# Nanobody mutations at a helix-turn-helix protein interface

The target is a sigma factor-like helix-turn-helix DNA-binding protein.

Target sequence: MLQIPLKSVTDKLKKEVIHIDNYKKTEYMLYNYKQFKVEIKNILLEIEDIENSYRGIGAMQYSDMPKAHNTNSAIEQEVEQKEKRIEHLNRLISKKENIIKRVDNALEALTDRERKIIELRYFNKIANNRVAEKLDLAEQTTSIMNRKIIDKLSTLMFF

Starting nanobody, numbered sequentially along the chain rather than by an antibody scheme: EVKLVESGGGLVQPGGSLRLSCAASGFRFRMFKVGWYRQTPGKQRDLVADIGLGGLTNYGDSVKGRFTISRDNTKNTVYLQMNSLKPEDTAVYYCAALDFDGPGTTYWGQGTQVTVSS

Co-folded model of the target and the binder:
Amino acid sequence: MLQIPLKSVTDKLKKEVIHIDNYKKTEYMLYNYKQFKVEIKNILLEIEDIENSYRGIGAMQYSDMPKAHNTNSAIEQEVEQKEKRIEHLNRLISKKENIIKRVDNALEALTDRERKIIELRYFNKIANNRVAEKLDLAEQTTSIMNRKIIDKLSTLMFF
Amino acid sequence: EVKLVESGGGLVQPGGSLRLSCAASGFRFRMFKVGWYRQTPGKQRDLVADIGLGGLTNYGDSVKGRFTISRDNTKNTVYLQMNSLKPEDTAVYYCAALDFDGPGTTYWGQGTQVTVSS
């Protein structure tokens, strides 16, 4: 029977909490992988809408607007707010891009079968028993494989 | 049909500058990370710079501070401003576009020669 020092027990518990946290973060990133791609596309459409609204203001300058030399602070404030919103939207895109890239890089370390399991389980959100049926595997085997895959990915994504 | 067409290469003296351009067509440019790679004979292509969908830039260590990448999504064009050029920058420069929707899809241009020599 081995007596473990209190400090060693505390360190082991901290490592286990970090492992569980990284495991959950990995699952979160995988579950949302396709949604982040859709969100990027929609953010790009929002940026296009903002840019077209700004371009329309410039076009009106030649037909119905007063001469632009004046100090119209309302127009200047509107342009500044649009630029700040576009900057914010670009930062959101970059954050989601980084997550997608981290997942893509980690997936390169997987076998074709392992990637298929991730695709079915997380990208397509198919329940484990249905994944097992599709792959002609026992549910327990699929669950064990899934856990090992997430452990591997979490180590690659959170080092 | 996907096309990436590089331009702006040439011969320049050390310390000089060049601006490379890459005009893209046949795909939705805004949806791709785009960038520049370079290659000398007998070696692998090395990353020079890339720029993400949101404008996030990444540079190779040997060019950081000297080169600036930018993109213009309205013109489907990516640029590389190269300043303080050195003989070591001599290479064929390739434009590349990486599809963020799928792993391993990369489109390449035909390349443009950059030569830095006195």

All structures and outcomes here come from computation, and none has been measured in an experiment.

1. Problem: Is predicted binding enhanced by G54E in the binder's CDR2 loop? Solution: No, it is greatly diminished. Binder Gly54 makes a backbone hydrogen bond to target Glu97, whereas the mutant cannot be placed reliably. A glutamate here probably brings both bulk and negative charge too close to that acidic residue. The starting design remains the incumbent, the best so far.

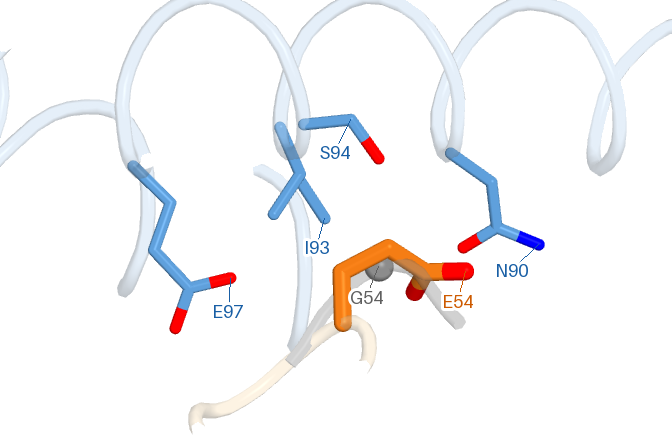
G54E near target Ser94 and Glu97, with the old side chain gray, the new one orange and the target's residues blue. Only one of the repeated predictions is pictured each time, with dashes for its possible hydrogen bonds; the description keeps to bonds found in a majority of the models.

2. Problem: Are F100Y and D101N, together in CDR3, likely to harm binding? Solution: Yes, they are predicted to be harmful. Binder Phe100 rests against target Lys37, Ile40 and Ile100, while binder Asp101 forms a salt bridge with target Lys41. The mutant adds a hydroxyl and removes a charge, but its pose is uncertain and the effects cannot be separated.

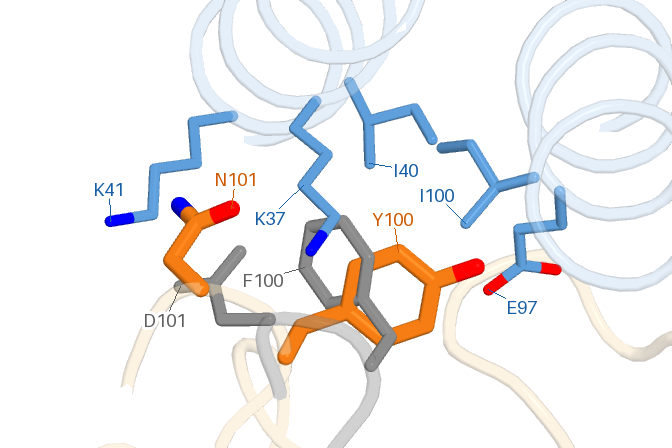
F100Y and D101N beside target Lys37, Ile40, Lys41 and Ile100.

3. Problem: Where does the F100A mutant stand relative to the incumbent? Solution: Behind it in predicted binding. No dependable pose emerges, but alanine is presumably too short to cover the nonpolar surface that the phenylalanine ring reaches on target Ile40 and Ile100.

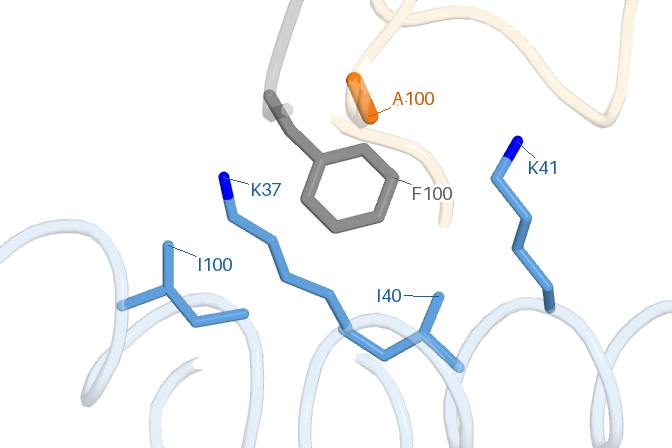
F100A with target Lys37, Ile40 and Ile100.

4. Problem: Does D101L enhance predicted binding? Solution: Yes, greatly. Binder Asp101 has a salt bridge to target Lys41 and a backbone hydrogen bond to target Lys37. Leucine gives these up and packs against both lysines and target Ile40. Lysine carries its charge at the end of a long hydrocarbon stem, and covering those stems appears to be worth more than pairing with the charge. This mutant becomes the incumbent.

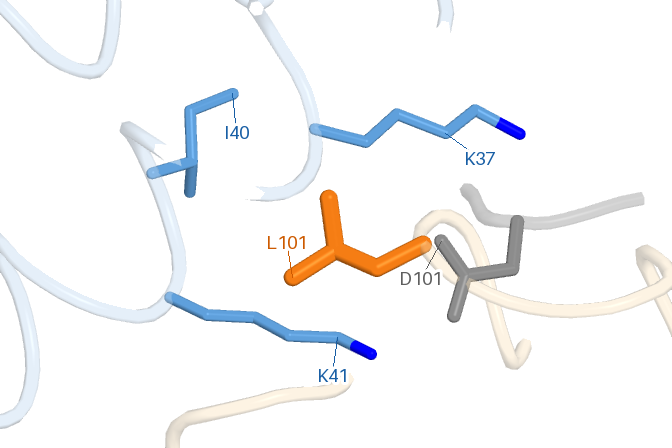
D101L among target Lys37, Ile40 and Lys41.

5. Problem: Is G54E combined with L101F likely to be harmful? Solution: Yes, predicted binding falls sharply. In the incumbent, the Gly54 backbone hydrogen-bonds to target Ser94 and Glu97, and binder Leu101 lies against the lysine patch. The mutant has no trustworthy pose. Since G54E is damaging alone, this says little about phenylalanine at binder position 101.

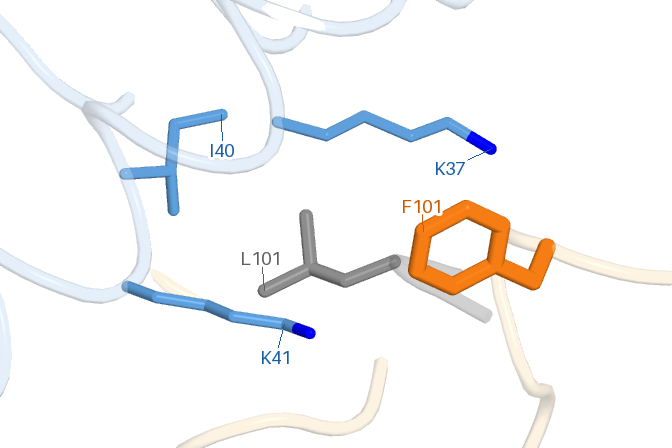
L101F laid onto the earlier design's pose, near target Lys37, Ile40 and Lys41.

6. Problem: Where does G54E paired with L56Y stand? Solution: Far behind the incumbent in predicted binding. Binder Leu56 only grazes target Ser94, and the mutant's contacts cannot be assigned with confidence. Whatever tyrosine contributes, it does not rescue a design with glutamate at binder position 54.

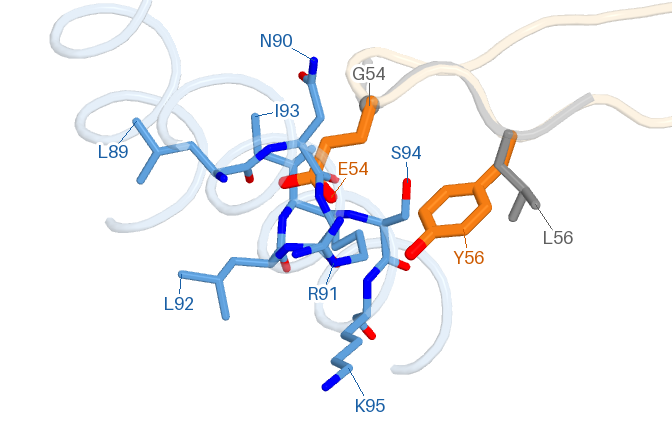
G54E and L56Y laid onto the earlier design's pose, along target Leu89 to Lys95.

7. Problem: Is predicted binding enhanced by F100Y alone? Solution: No, it is diminished. In this incumbent, Phe100 packs against target Glu97 and Ile100. Tyrosine keeps the isoleucine contact and the backbone hydrogen bond to target Lys37, but replaces the packing on Glu97 with a hydrogen bond. That bond may not repay the cost of drawing polar groups out of water.

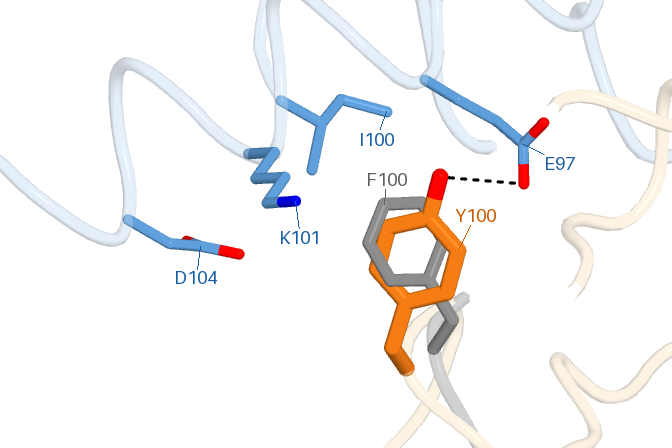
F100Y facing target Glu97, Ile100, Lys101 and Asp104.

8. Problem: Are F100N and G102Q likely to hurt binding? Solution: Yes, the pair is predicted to hurt. Binder Asn100 hydrogen-bonds to target Glu97 but loses phenylalanine's packing and its backbone bond to target Lys37. Binder position 102 goes from brushing that lysine to brushing target Lys41. Lost nonpolar contact is a plausible cause, though neither mutation is tested alone.

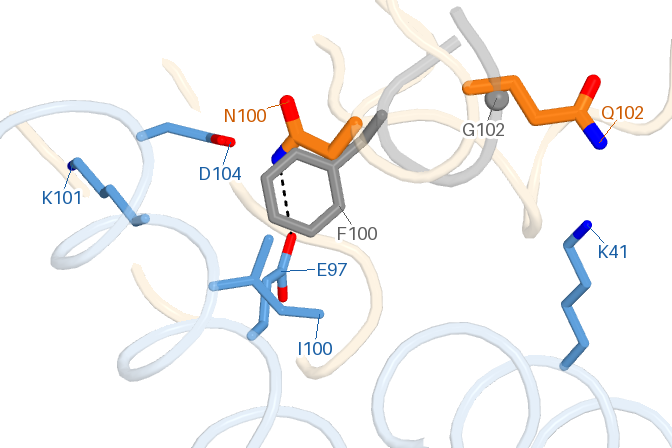
F100N and G102Q with target Lys41, Glu97 and Ile100.

9. Problem: How does L53V compare with the incumbent? Solution: It trails in predicted binding. Binder Leu53 leans on target Leu44 and Glu97. Valine preserves the backbone hydrogen bond to Glu97 but packs against neither residue, suggesting that this CDR2 position needs leucine's reach.

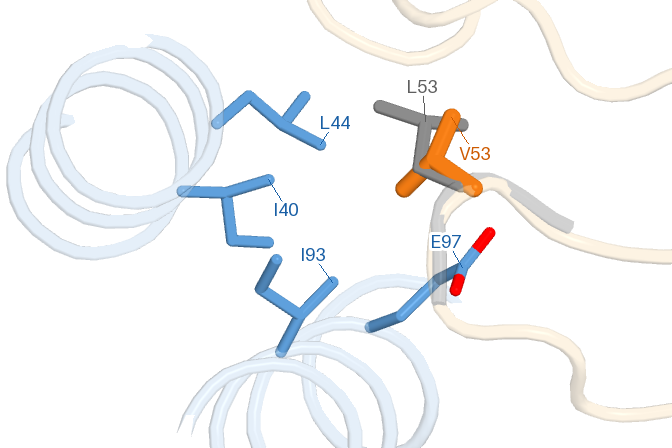
L53V near target Ile40, Leu44, Ile93 and Glu97.

10. Problem: Does G54S enhance predicted binding? Solution: No, it diminishes it. Serine keeps the backbone bond to target Glu97, adds a side-chain hydrogen bond to it, and packs against target Ile93 and Ser94. Those gains do not explain the result. Glycine's backbone bond to target Ser94 disappears, however, and the loop may depend on a shape that glycine adopts more easily.

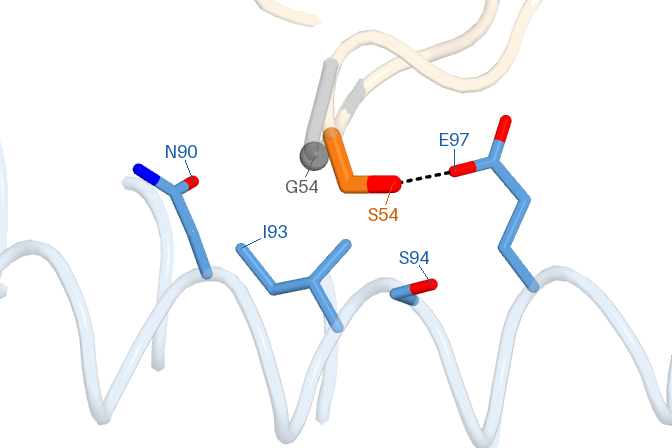
G54S beside target Ile93, Ser94 and Glu97.

11. Problem: Is R30F, in CDR1, likely to be harmful? Solution: Yes, weaker binding is predicted. Binder Arg30 forms a salt bridge with target Glu51, while phenylalanine instead lies against target Leu44 and Glu48. A large nonpolar ring may be a poor match for this partly acidic patch.

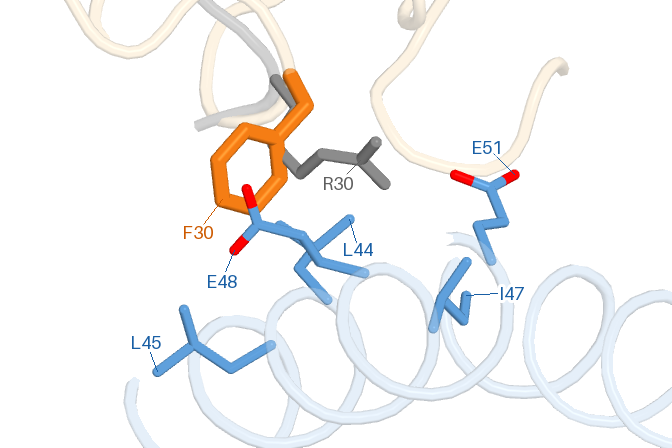
R30F with target Leu44, Glu48 and Glu51.

12. Problem: Where does the mutant carrying R30N and F100I stand? Solution: Ahead of the incumbent in predicted binding. Binder Asn30 gives up the salt bridge and only skims target Leu44. Binder Ile100 keeps the packing against target Glu97 and Ile100 and extends it to target Lys101. The backbone bond to target Lys37 passes from binder position 100 to Gly102, while binder Met31 and Leu53 stop packing on target Leu44. Isoleucine may fit its site better, but neither mutation can be credited separately. Both join D101L in the new incumbent.

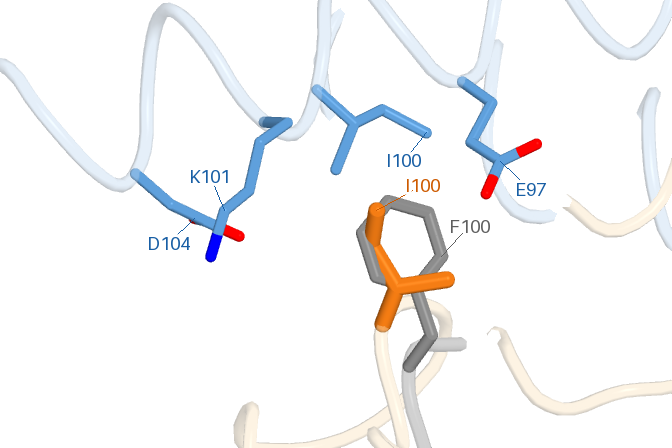
F100I against target Glu97, Ile100 and Lys101.

13. Problem: Is predicted binding enhanced by L98E with L101E? Solution: No, it is greatly diminished. Binder Leu98 lightly touches target Lys101, whereas Glu98 finds no lasting partner. Binder Glu101 retains contact with target Lys41 and adds a salt bridge, but no longer covers target Lys37 and Ile40. Binder Leu56 and Ile100 also lose packing. Although the mutations are confounded, the result fits a preference for nonpolar contact at the lysine patch.

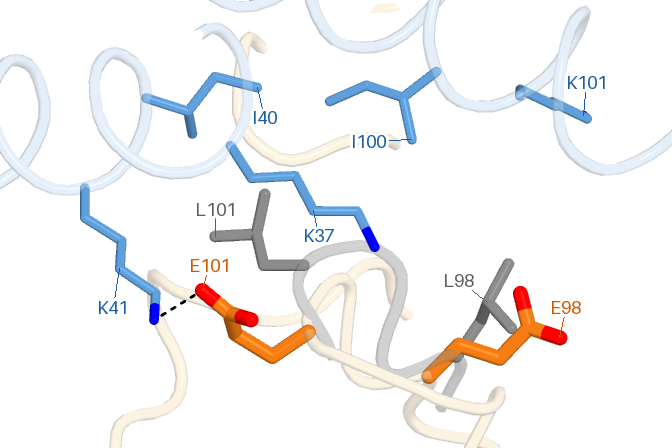
L101E and L98E with target Lys37, Ile40, Lys41 and Lys101.

14. Problem: Is G52S likely to harm binding? Solution: Yes, the predicted harm is large. Binder Gly52 just reaches target Glu97, and serine makes a hydrogen bond to it. Meanwhile, binder Ile100 loses its packing on target Glu97 and Lys101, and binder Lys33 comes near the like charge of that lysine. Even a small side chain here seems to disturb the fit elsewhere.

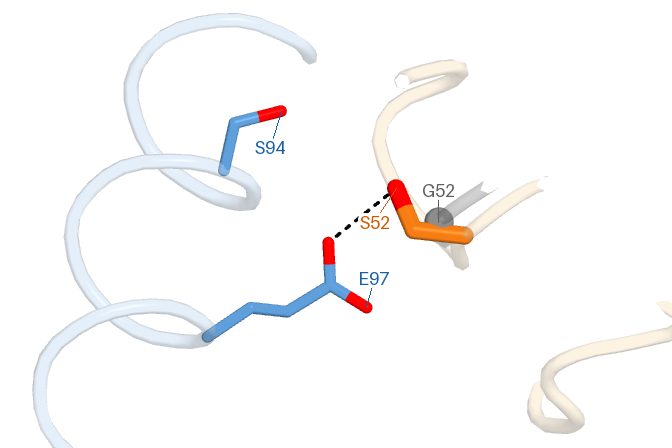
G52S beside target Ser94 and Glu97.

15. Problem: Where does G52I stand against the incumbent? Solution: Far behind in predicted binding. The isoleucine meets target Ile93 and the binder shifts. CDR1 gains contacts with target Leu44, Leu45 and Glu48, but binder Met31 leaves target Lys41, and binder Leu53 loses both its backbone bond and its packing with target Glu97. The original pose apparently lacks room for this branched side chain.

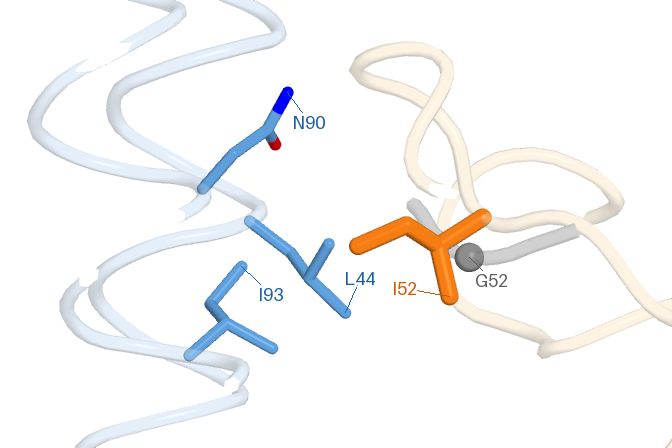
G52I near target Leu44, Asn90 and Ile93, with the old binder laid onto the new pose.

16. Problem: Do G52M and L98E together enhance predicted binding? Solution: No, they greatly diminish it. Binder Met52 packs against target Glu97, while binder Glu98 again has no stable contact. Despite added contacts in CDR1 and CDR2, binder Ile100 loses its packing on target Ile100 and Lys101. This echoes the other replacements of Gly52, though L98E may share the responsibility.

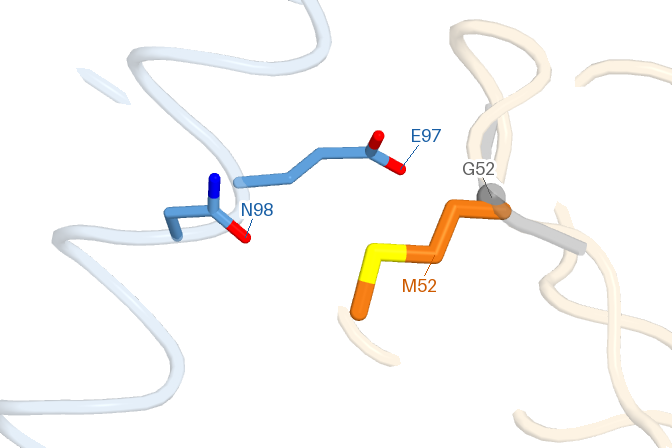
G52M next to target Glu97 and Asn98.

The best design overall is mutant 12, carrying R30N, F100I and D101L. It is predicted to bind far better than the start, with moderate confidence in the modelled interface.

Final sequence: EVKLVESGGGLVQPGGSLRLSCAASGFRFNMFKVGWYRQTPGKQRDLVADIGLGGLTNYGDSVKGRFTISRDNTKNTVYLQMNSLKPEDTAVYYCAALDILGPGTTYWGQGTQVTVSS

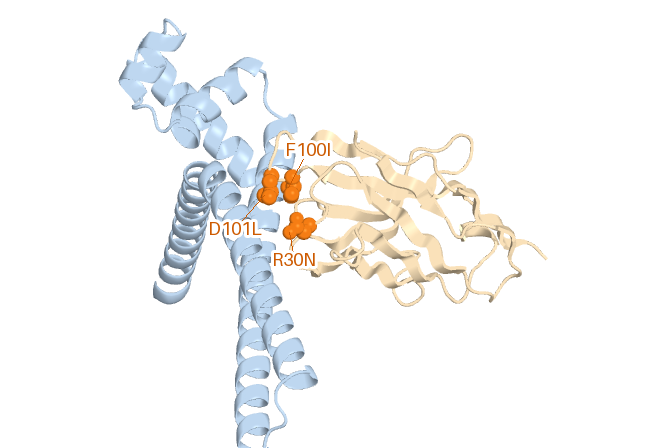
The whole final complex, with the target pale blue, the binder pale orange and the side chains that differ from the start as orange spheres.

Against this target's helices, the predictions favor aliphatic side chains in CDR3. Leucine at binder position 101 has the clearest support, covering target Lys37, Ile40 and Lys41. Position 100 suits a substantial nonpolar residue against target Glu97, Ile100 and Lys101, although isoleucine is tested only alongside R30N. In CDR2, the predictions favor leucine at 53, reaching target Glu97, flanked by glycines at 52 and 54. Binder Met31 and Leu56 add packing on target Lys41 and Ser94 respectively, and the backbone of binder Gly102 bonds to target Lys37.

On the binder, the predictions argue against side chains at 52 or 54, a shorter one at 53, phenylalanine at 30, alanine or polar groups at 100, and acidic residues at 101. New side-chain hydrogen bonds to target Glu97 repeatedly accompany weaker predicted binding, so an added polar contact should be weighed against the packing and backbone contacts it displaces.